The target is acylphosphatase from the Terrabacteria group: MERLTAWVHGRVQGVGFRWWTRSRALELGLVGYASNQQDGRVLVVAEGPRDSLDALLAALRSGDTPGRVDLVVESHEAARGGMTGFDER

The starting binder is a nanobody, numbered sequentially along its chain: QVQLQESGGGLVQPGGSLRLSCAASGFTFGIYVDSWVRQAPGEGREWVSSISWNGDFIYYADSVKGRFTIARDNVKNTLYLLMDSLKSDDTAVYYCARYEIYPRFTASWGQGTQVTVSS

Modelled complex:
């Protein structure tokens, strides 16, 4: 079990991006959240098996998202636990 | 793109068992994750279980742990969900999905198979 932290740059707020991200994460059984940031980015935090995190990351980079994703900066670490479901924040 | 077809749904009494199958046609050459997702009438989709492309990771929703088993037969290119100790809350349309990661992201879904658990 790992933790993905992804900073998503682009036109990603107010376009349904967090909802879309939640839907993909839930379909992959991931827990976490997608959070609008004051600087216009979306922070995506997800925990689960590495292959499912890789699928979510590939989806974020796919060109199939609402809005326009220009860059995703990601990091991985061991899962911290303590989250349930996948929230839009 | 792979095509997926579910089968094995039906009407079963509480405490009963079913085996769902998801036949995949076409090739998947890279890394992927297979999932079972269900949707009850009037509800959103609920993730049930996933298995990684190489079988190293298998994981379940808490609501089905100990009762359901996901498996894949790579020779037949078929995903299974073995459901034991079925409850009325398990009543739903069950979908299989394949999330391919490489060379590009692709999500493929089956048409669904109905499972009804009723006394």
């Amino acid at each position: 079990m790992e933790r993905l932290t992804a900073w998503v740059h682009g036109r990603v707020q107010g376009v349904g991006f967090r909802w879309w991200t939640r839907s993909r994460a839930l379909e992959l059984g991931l827990v976490g959240y997608a959070s609008n940031q004051q600087d216009g980015r979306v922070l995506v935090v997800a925990e689960g098996p590495r292959d499912s995190l890789d699928a979510l990351l590939a989806a974020l980079r796919s060109g199939d998202t609402p809005g326009r994703v220009d860059l995703v900066v990601e990091s991985h670490e061991a899962a911290r636990g303590g989250m349930t479901g996948f929230d839009e924040r | 793109q792979v095509q997926l077809q579910e089968s094995g749904g039906g009407l079963v009494q509480p405490g009963g068992s079913l085996r769902l199958s998801c036949a995949a046609s076409g090739f998947t050459f890279g890394i992927y994750v297979d999932s079972w997702v269900r949707q009850a009438p009037g509800e959103g989709r609920e993730w049930v279980s996933s298995i990684s492309w190489n079988g190293d990771f298998i994981y379940y929703a808490d609501s089905v742990k100990g009762r359901f088993t996901i498996a894949r037969d790579n020779v037949k290119n078929t995903l299974y969900l073995l459901m034991d100790s079925l409850k009325s809350d398990d009543t739903a349309v069950y979908y299989c999905a394949r999330y391919e990661i490489y060379p590009r992201f692709t999500a493929s879904w089956g048409q669904g198979t109905q499972v009804t658990v009723s006394s």

Nothing here is measured in an assay, and all structures and effects on binding are a model's predictions.

## Mutant 1: positions 57 and 105

With tyrosine in place of Phe57 in CDR2 and proline in place of Phe105 in CDR3, the binder greatly underperforms the starting design, our baseline, in silico. Phe57 normally rests on target Pro49, and Phe105 on the target's helical Ala58, Ala59 and Ser62. The mutant cannot be placed reliably on the target. Proline may distort CDR3, but the effects of the two mutations cannot be separated, and neither is kept.

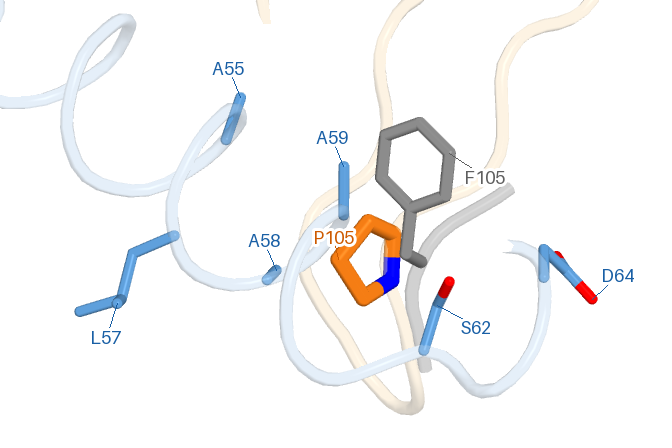
Proline (new, orange) in place of Phe105 (old, gray), laid onto the baseline pose beside target Ala55, Ala58, Ala59 and Ser62 (blue). These views use one predicted model apiece and draw its polar contacts as dashes; the text goes by what most predictions agree on, which may be fewer bonds.

## Mutant 2: position 99

Valine in place of Tyr99, in CDR3, underperforms the baseline in silico by a wide margin. The tyrosine hydrogen-bonds to target Glu27 and lies against target Leu28, and with valine no dependable binding arrangement emerges. A short, branched side chain probably cannot cover this stretch of helix as a ring does.

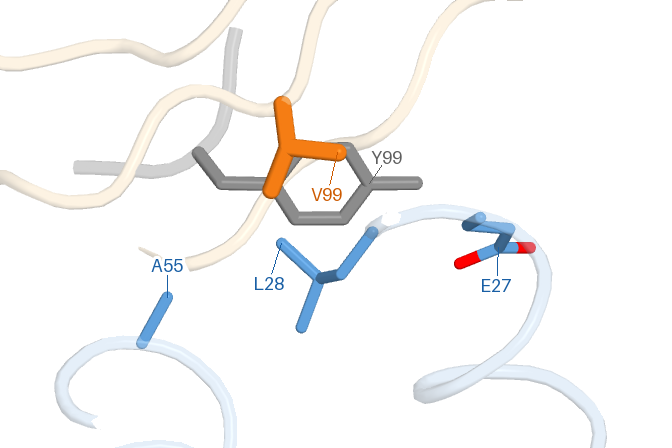
Valine in place of Tyr99, with target Glu27, Leu28 and Ala55.

## Mutant 3: position 31

Arginine in place of Ile31, in CDR1, greatly outperforms the baseline in silico. Isoleucine has no lasting contact with the target, whereas arginine forms salt bridges to target Asp51 and Asp54 and also leans on the latter. Its long, positively charged side chain suits two carboxylates about a helical turn apart, which likely explains the gain. Arg31 joins the baseline.

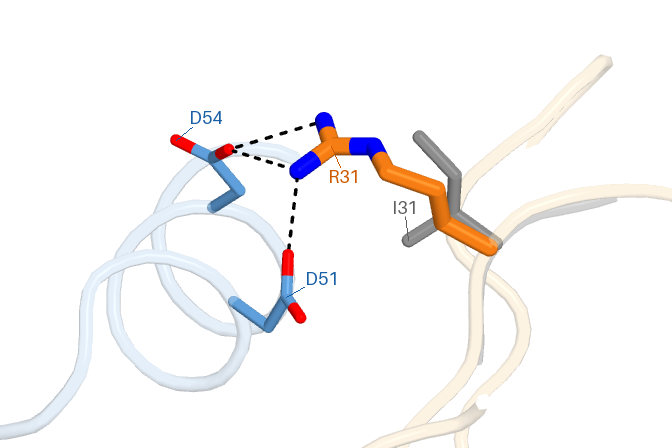
Arginine in place of Ile31, with target Asp51 and Asp54.

## Mutant 4: position 35

The mutant with tyrosine in place of Ser35, in CDR1, underperforms heavily in silico, so serine stays. Its small side chain hydrogen-bonds to the backbone of target Glu27. Tyrosine also has a hydroxyl, but carries it at the far end of a bulky ring that probably does not fit so close to the helix. The mutant's position on the target is too uncertain to confirm this.

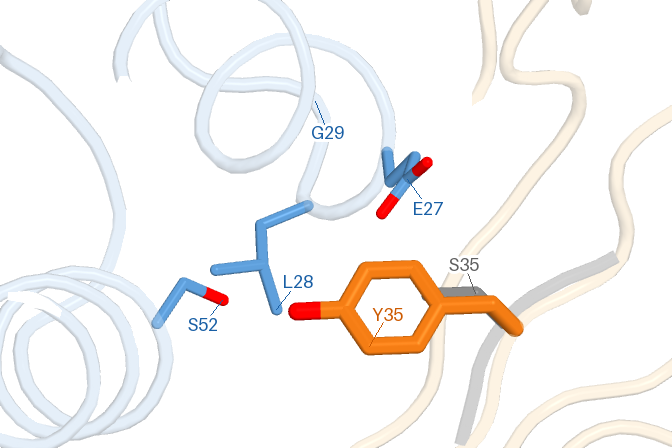
Tyrosine in place of Ser35, overlaid on the baseline pose near target Glu27, Leu28 and Gly29.

## Mutant 5: positions 99 and 107

Two CDR3 mutations, phenylalanine in place of Tyr99 and arginine in place of Ala107, together outperform the baseline in silico. Phe99 gives up the hydrogen bond to target Glu27, but its ring lies against both that residue and target Leu28. Where Ala107 has no consistent partner, Arg107 touches target Arg24 and Glu27, forming a salt bridge with the glutamate while approaching a like charge on the arginine. Binder Trp47, in the framework, loses its contact with Glu27.

Either mutation could account for the gain, and both enter the baseline.

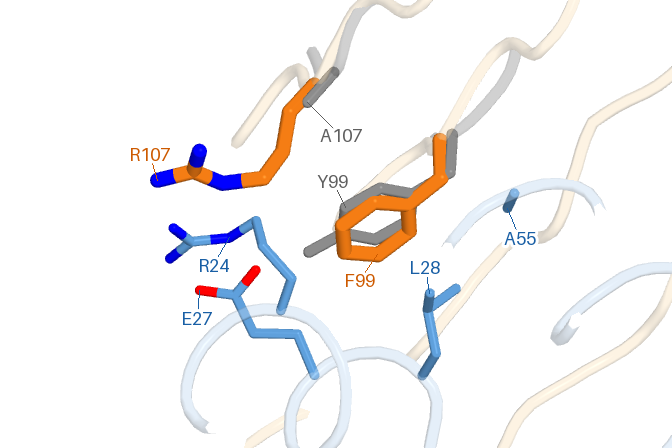
Phenylalanine in place of Tyr99 and arginine in place of Ala107, with target Arg24, Glu27 and Leu28.

## Mutant 6: position 105

Isoleucine in place of Phe105 greatly underperforms in silico and is dropped. The phenylalanine ring covers target Ala58, Ala59 and Ser62, while the mutant yields no trustworthy complex. Hydrophobicity alone is apparently not enough here. Isoleucine branches right beside the backbone, which may constrain CDR3 or fit awkwardly against the helix.

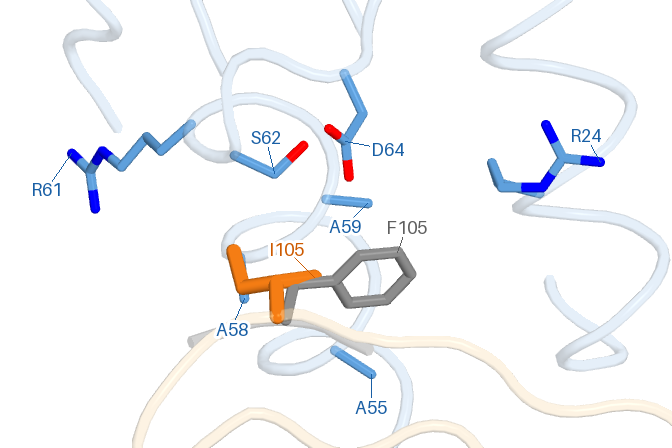
Isoleucine in place of Phe105, superimposed on the baseline pose near target Ala58, Ala59 and Ser62.

## Mutant 7: position 107

With serine in place of Arg107, the binder roughly matches the baseline in silico. Serine loses the contacts with target Arg24 and Glu27, salt bridge included, while binder Phe105 picks up target Ala55. Arginine's attraction to Glu27 may be offset by repulsion from Arg24, leaving little to lose. This hints that Phe99 matters more in mutant 5, although that mutation is not tested alone. The baseline retains Arg107.

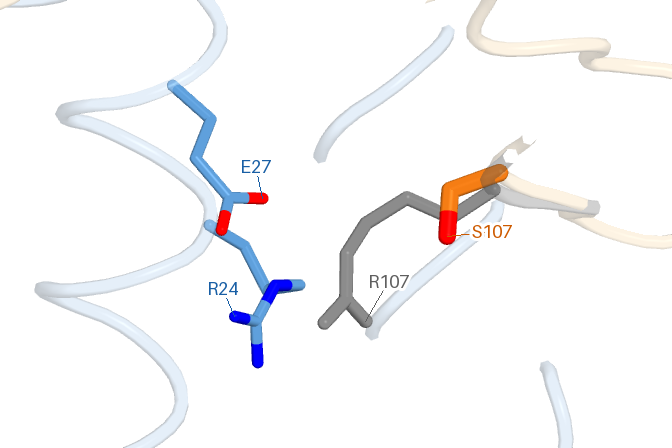
Serine in place of Arg107, with target Arg24 and Glu27.

## Mutant 8: position 57

In CDR2, glutamine in place of Phe57 outperforms the baseline in silico. Phenylalanine only rests on target Pro49. Glutamine preserves that contact, extends to target Asp51, and hydrogen-bonds to the backbone of target Arg50 and Asp51. These two residues begin a helix, where backbone NH groups typically lack partners within the helix itself, so a side-chain amide plausibly offers something a phenyl ring cannot. Gln57 is carried forward.

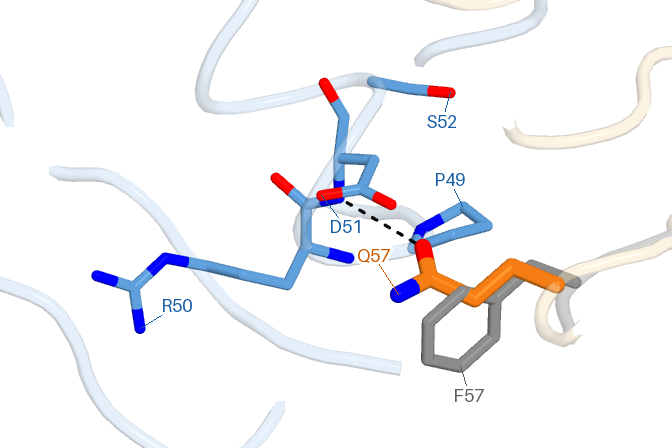
Glutamine in place of Phe57, with target Pro49, Arg50, Asp51 and Ser52.

## Mutant 9: position 33

Histidine in place of Val33, in CDR1, underperforms the new baseline in silico by a large margin. Valine nestles against target Leu28 and Asp51, and with histidine the binder finds no convincing placement. The larger, more polar ring may be a poor fit for a spot that suits a compact nonpolar group.

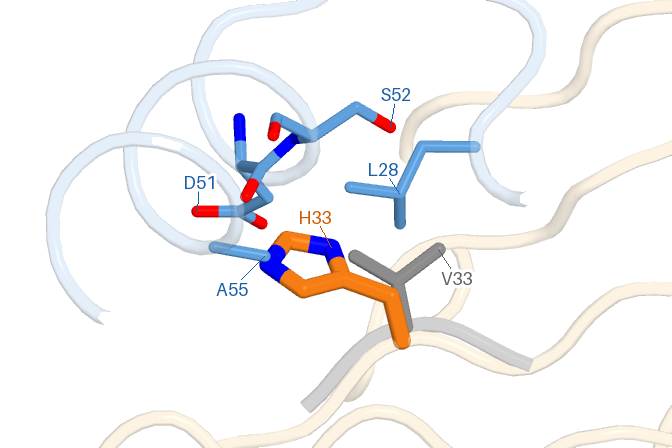
Histidine in place of Val33, laid onto the baseline pose near target Leu28, Asp51 and Ala55.

## Mutant 10: positions 53 and 57

Pairing tyrosine in place of Trp53 with arginine in place of Gln57, both in CDR2, gives a mutant that greatly underperforms in silico. Trp53 only grazes target Asp51, and Tyr53 holds no persistent contact. Arg57 merely brushes Asp51, losing glutamine's backbone hydrogen bonds and its contact with target Pro49.

The changes spread further. Binder Val33 parts from target Leu28, binder Ser35 from the backbone of target Glu27, and binder Ser52 from target Asp51, while binder Tyr59 gains target Met1. A nearby acidic residue evidently does not guarantee arginine a salt bridge, but neither mutation can be blamed alone. Both are discarded.

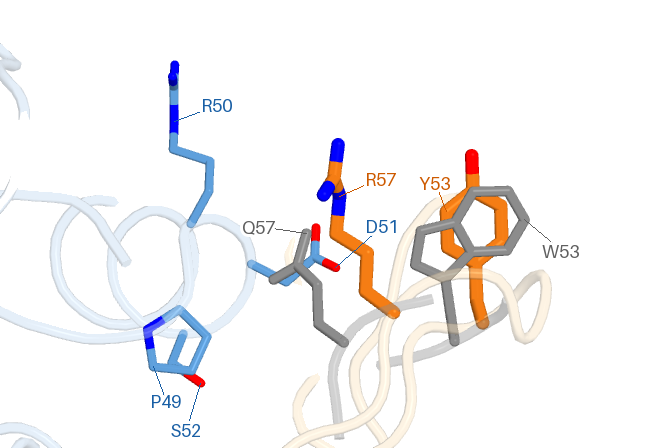
Tyrosine in place of Trp53 and arginine in place of Gln57, with target Pro49, Arg50 and Asp51.

## Mutant 11: position 107

Tyrosine in place of Arg107 underperforms in silico and is not kept. The ring touches target Arg24 but no longer engages target Glu27, and binder Arg45 comes near the like charge of Arg24. Binder Tyr59 gains target Met1 while losing its contact with target Gly29 and its hydrogen bonds to the target's Leu28 backbone and Ser52. Since serine gives up the salt bridge at no clear cost, the likelier problem is that the rigid ring shifts how the binder sits.

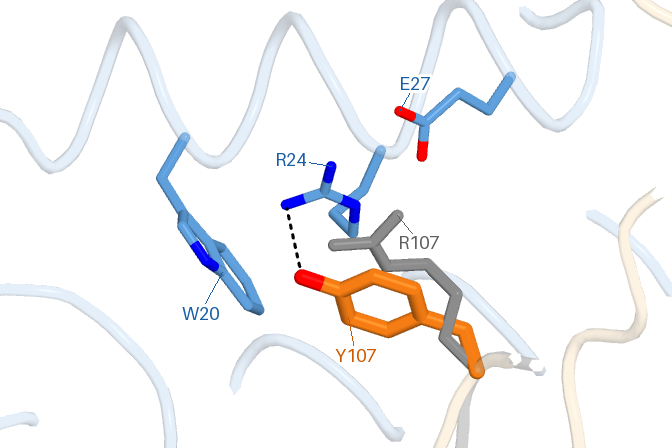
Tyrosine in place of Arg107, with target Trp20, Arg24 and Glu27.

## Mutant 12: position 105

Glycine in place of Phe105 performs on a par with the baseline in silico. Lacking a side chain, it only skims the target's Ala58, Ala59 and Ser62, which the ring covers. Binder Arg104 gains a hydrogen bond to the backbone of Ser62, and binder Val37 meets target Glu27. In exchange, Gln57 loses its hold on target Pro49 and Arg50, and binder Tyr59 its bond to the backbone of target Leu28.

The ring thus appears dispensable, perhaps because a flexible glycine lets the loop resettle in a way that isoleucine does not. Phe105 remains in the baseline.

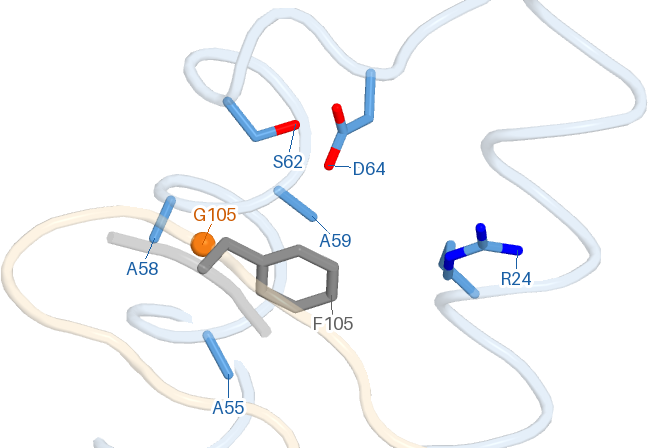
Glycine in place of Phe105, with target Ala58, Ala59, Ser62 and Asp64.

## Mutant 13: position 107

A binder with proline in place of Arg107 is about level with the baseline in silico. Proline keeps neither of arginine's target partners, Arg24 and Glu27. Nearby, binder Phe105 trades target Ser62 for Ala55, and binder Arg104 hydrogen-bonds to the Ser62 backbone. As with serine, direct contact from this position seems optional, and the baseline is unchanged.

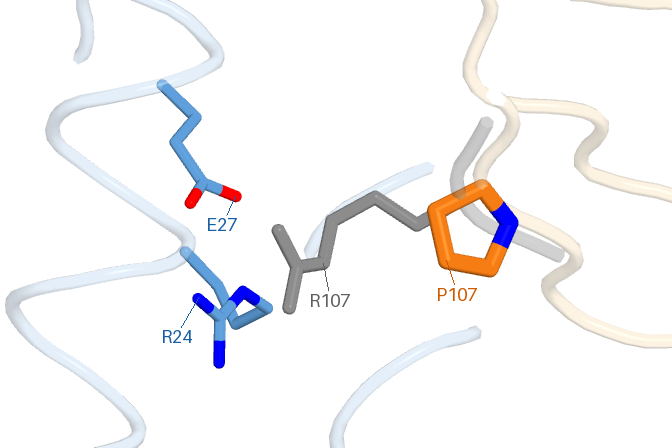
Proline in place of Arg107, with target Arg24 and Glu27.

## Mutant 14: position 105

Glutamate in place of Phe105 underperforms severely in silico. It still lies against target Ala58 and Ala59 and even forms a salt bridge with target Arg24, but it loses target Ser62 and approaches the negative charge of target Asp64. Binder Tyr59 also exchanges its contacts with target Leu28, Gly29 and Ser52 for Met1. Repulsion, together with the cost of stripping water from a carboxylate beside two alanines, probably outweighs the new salt bridge.

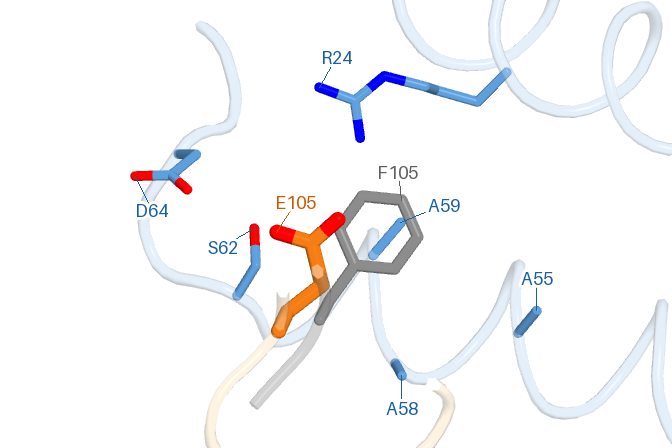
Glutamate in place of Phe105, with target Arg24, Ala58, Ala59 and Asp64.

## Mutant 15: position 57

With tryptophan in place of Gln57, the binder underperforms the baseline in silico. Tryptophan rests on target Pro49 alone, as phenylalanine does in the starting design, and the backbone hydrogen bonds to target Arg50 and Asp51 disappear. A larger aromatic surface seems unable to replace well-placed polar contacts, and glutamine stays.

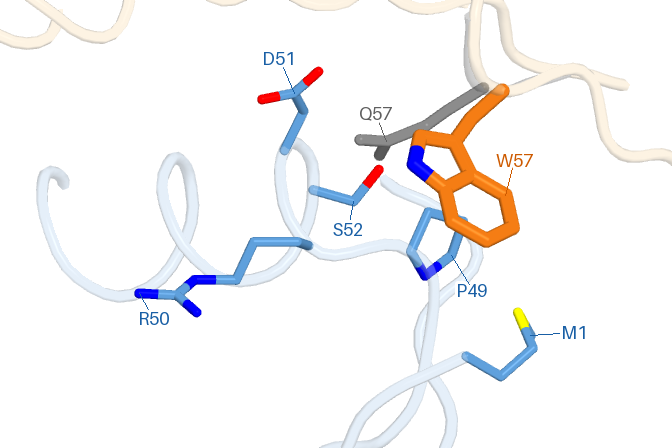
Tryptophan in place of Gln57, with target Met1, Pro49, Arg50 and Asp51.

## Mutant 16: position 33

Serine in place of Val33 greatly underperforms in silico. The modelled complex is too uncertain to show what replaces valine's contacts with target Leu28 and Asp51. Serine is small, so crowding is an unlikely cause. Taken with histidine, it suggests that this position depends on valine's combination of size and nonpolar surface.

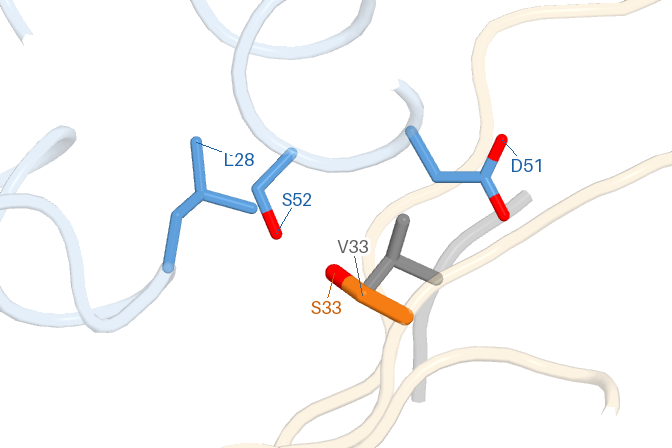
Serine in place of Val33, with target Leu28, Asp51 and Ser52.

## Mutant 17: positions 101 and 105

Leucine in place of Ile101 and glycine in place of Phe105, both in CDR3, together underperform the baseline in silico. Leucine touches the same target residues as isoleucine, Asp54 and Ala55. Gly105 makes only glancing contact with target Ala58, Ala59, Ser62 and Asp64, and the changes elsewhere repeat those of mutant 12. Because glycine alone is about neutral, the loss points to leucine, at least in this combination. Its contacts do not explain why.

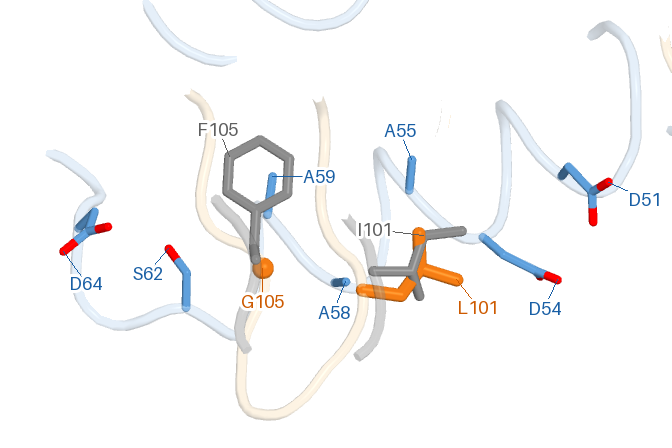
Leucine in place of Ile101 and glycine in place of Phe105, with target Asp54, Ala55, Ala58, Ala59 and Ser62.

## Mutant 18: positions 57 and 101

The mutant carrying tyrosine in place of Gln57 and leucine in place of Ile101 underperforms in silico by a wide margin. Tyr57 still touches target Pro49 and Asp51 but forms neither of glutamine's backbone hydrogen bonds, while Leu101 retains target Asp54 and Ala55. The missing bonds and leucine's different branching may both contribute, though their shares are unknown. Neither mutation is kept.

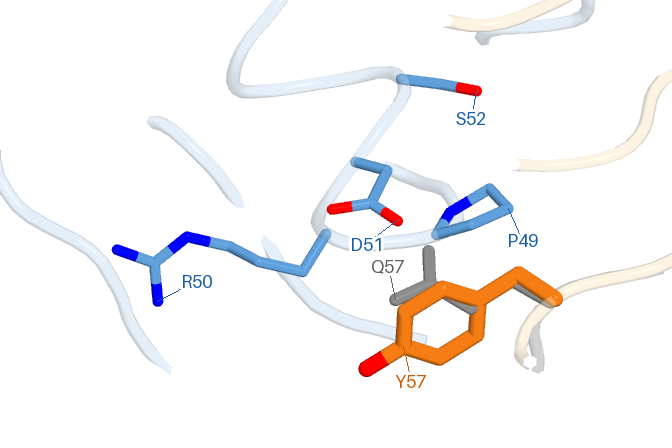
Tyrosine in place of Gln57, with target Pro49, Arg50, Asp51 and Ser52.

## The resulting design

The highest-ranked design is mutant 8, which carries Arg31, Gln57, Phe99 and Arg107. It greatly outperforms the starting binder in silico, and its interface is predicted with confidence.

Its sequence is: QVQLQESGGGLVQPGGSLRLSCAASGFTFGRYVDSWVRQAPGEGREWVSSISWNGDQIYYADSVKGRFTIARDNVKNTLYLLMDSLKSDDTAVYYCARFEIYPRFTRSWGQGTQVTVSS

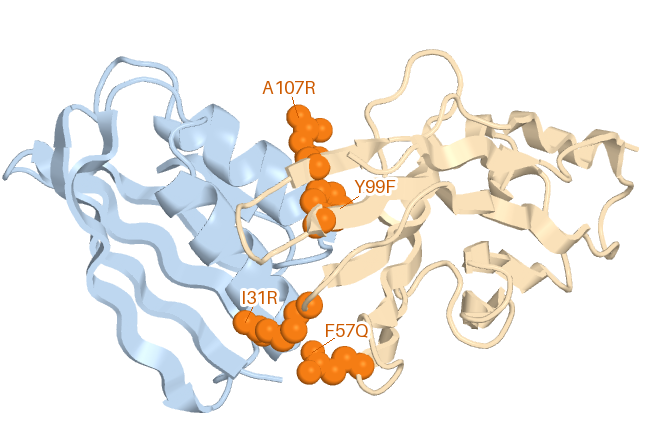
The whole final complex, with the target in pale blue, the binder in pale orange, and side chains that differ from the start as orange spheres.

## What this target wants

Around the target helix that begins at Arg50, the predictions favor polar partners: arginine at binder position 31 to pair with target Asp51 and Asp54, and glutamine at 57 to hydrogen-bond to the backbone. Around target Glu27 and Leu28, they favor a compact valine at 33, a small hydrogen-bonding serine at 35 and an aromatic ring at 99. Isoleucine appears preferable to leucine at 101. Binder Trp47, Ser52, Tyr59 and Trp109 add modelled contacts, and Arg104 pairs with target Asp64, but these positions go untested.

Binder position 105 accepts phenylalanine or glycine opposite the target's alanines, and 107 accepts arginine, serine or proline about equally. The predictions argue against polar replacements at 33, bulk at 35, aromatic rings at 57, valine at 99, isoleucine or glutamate at 105, and tyrosine at 107. They favor an added charge most clearly where it meets opposite charges with no like charge close by.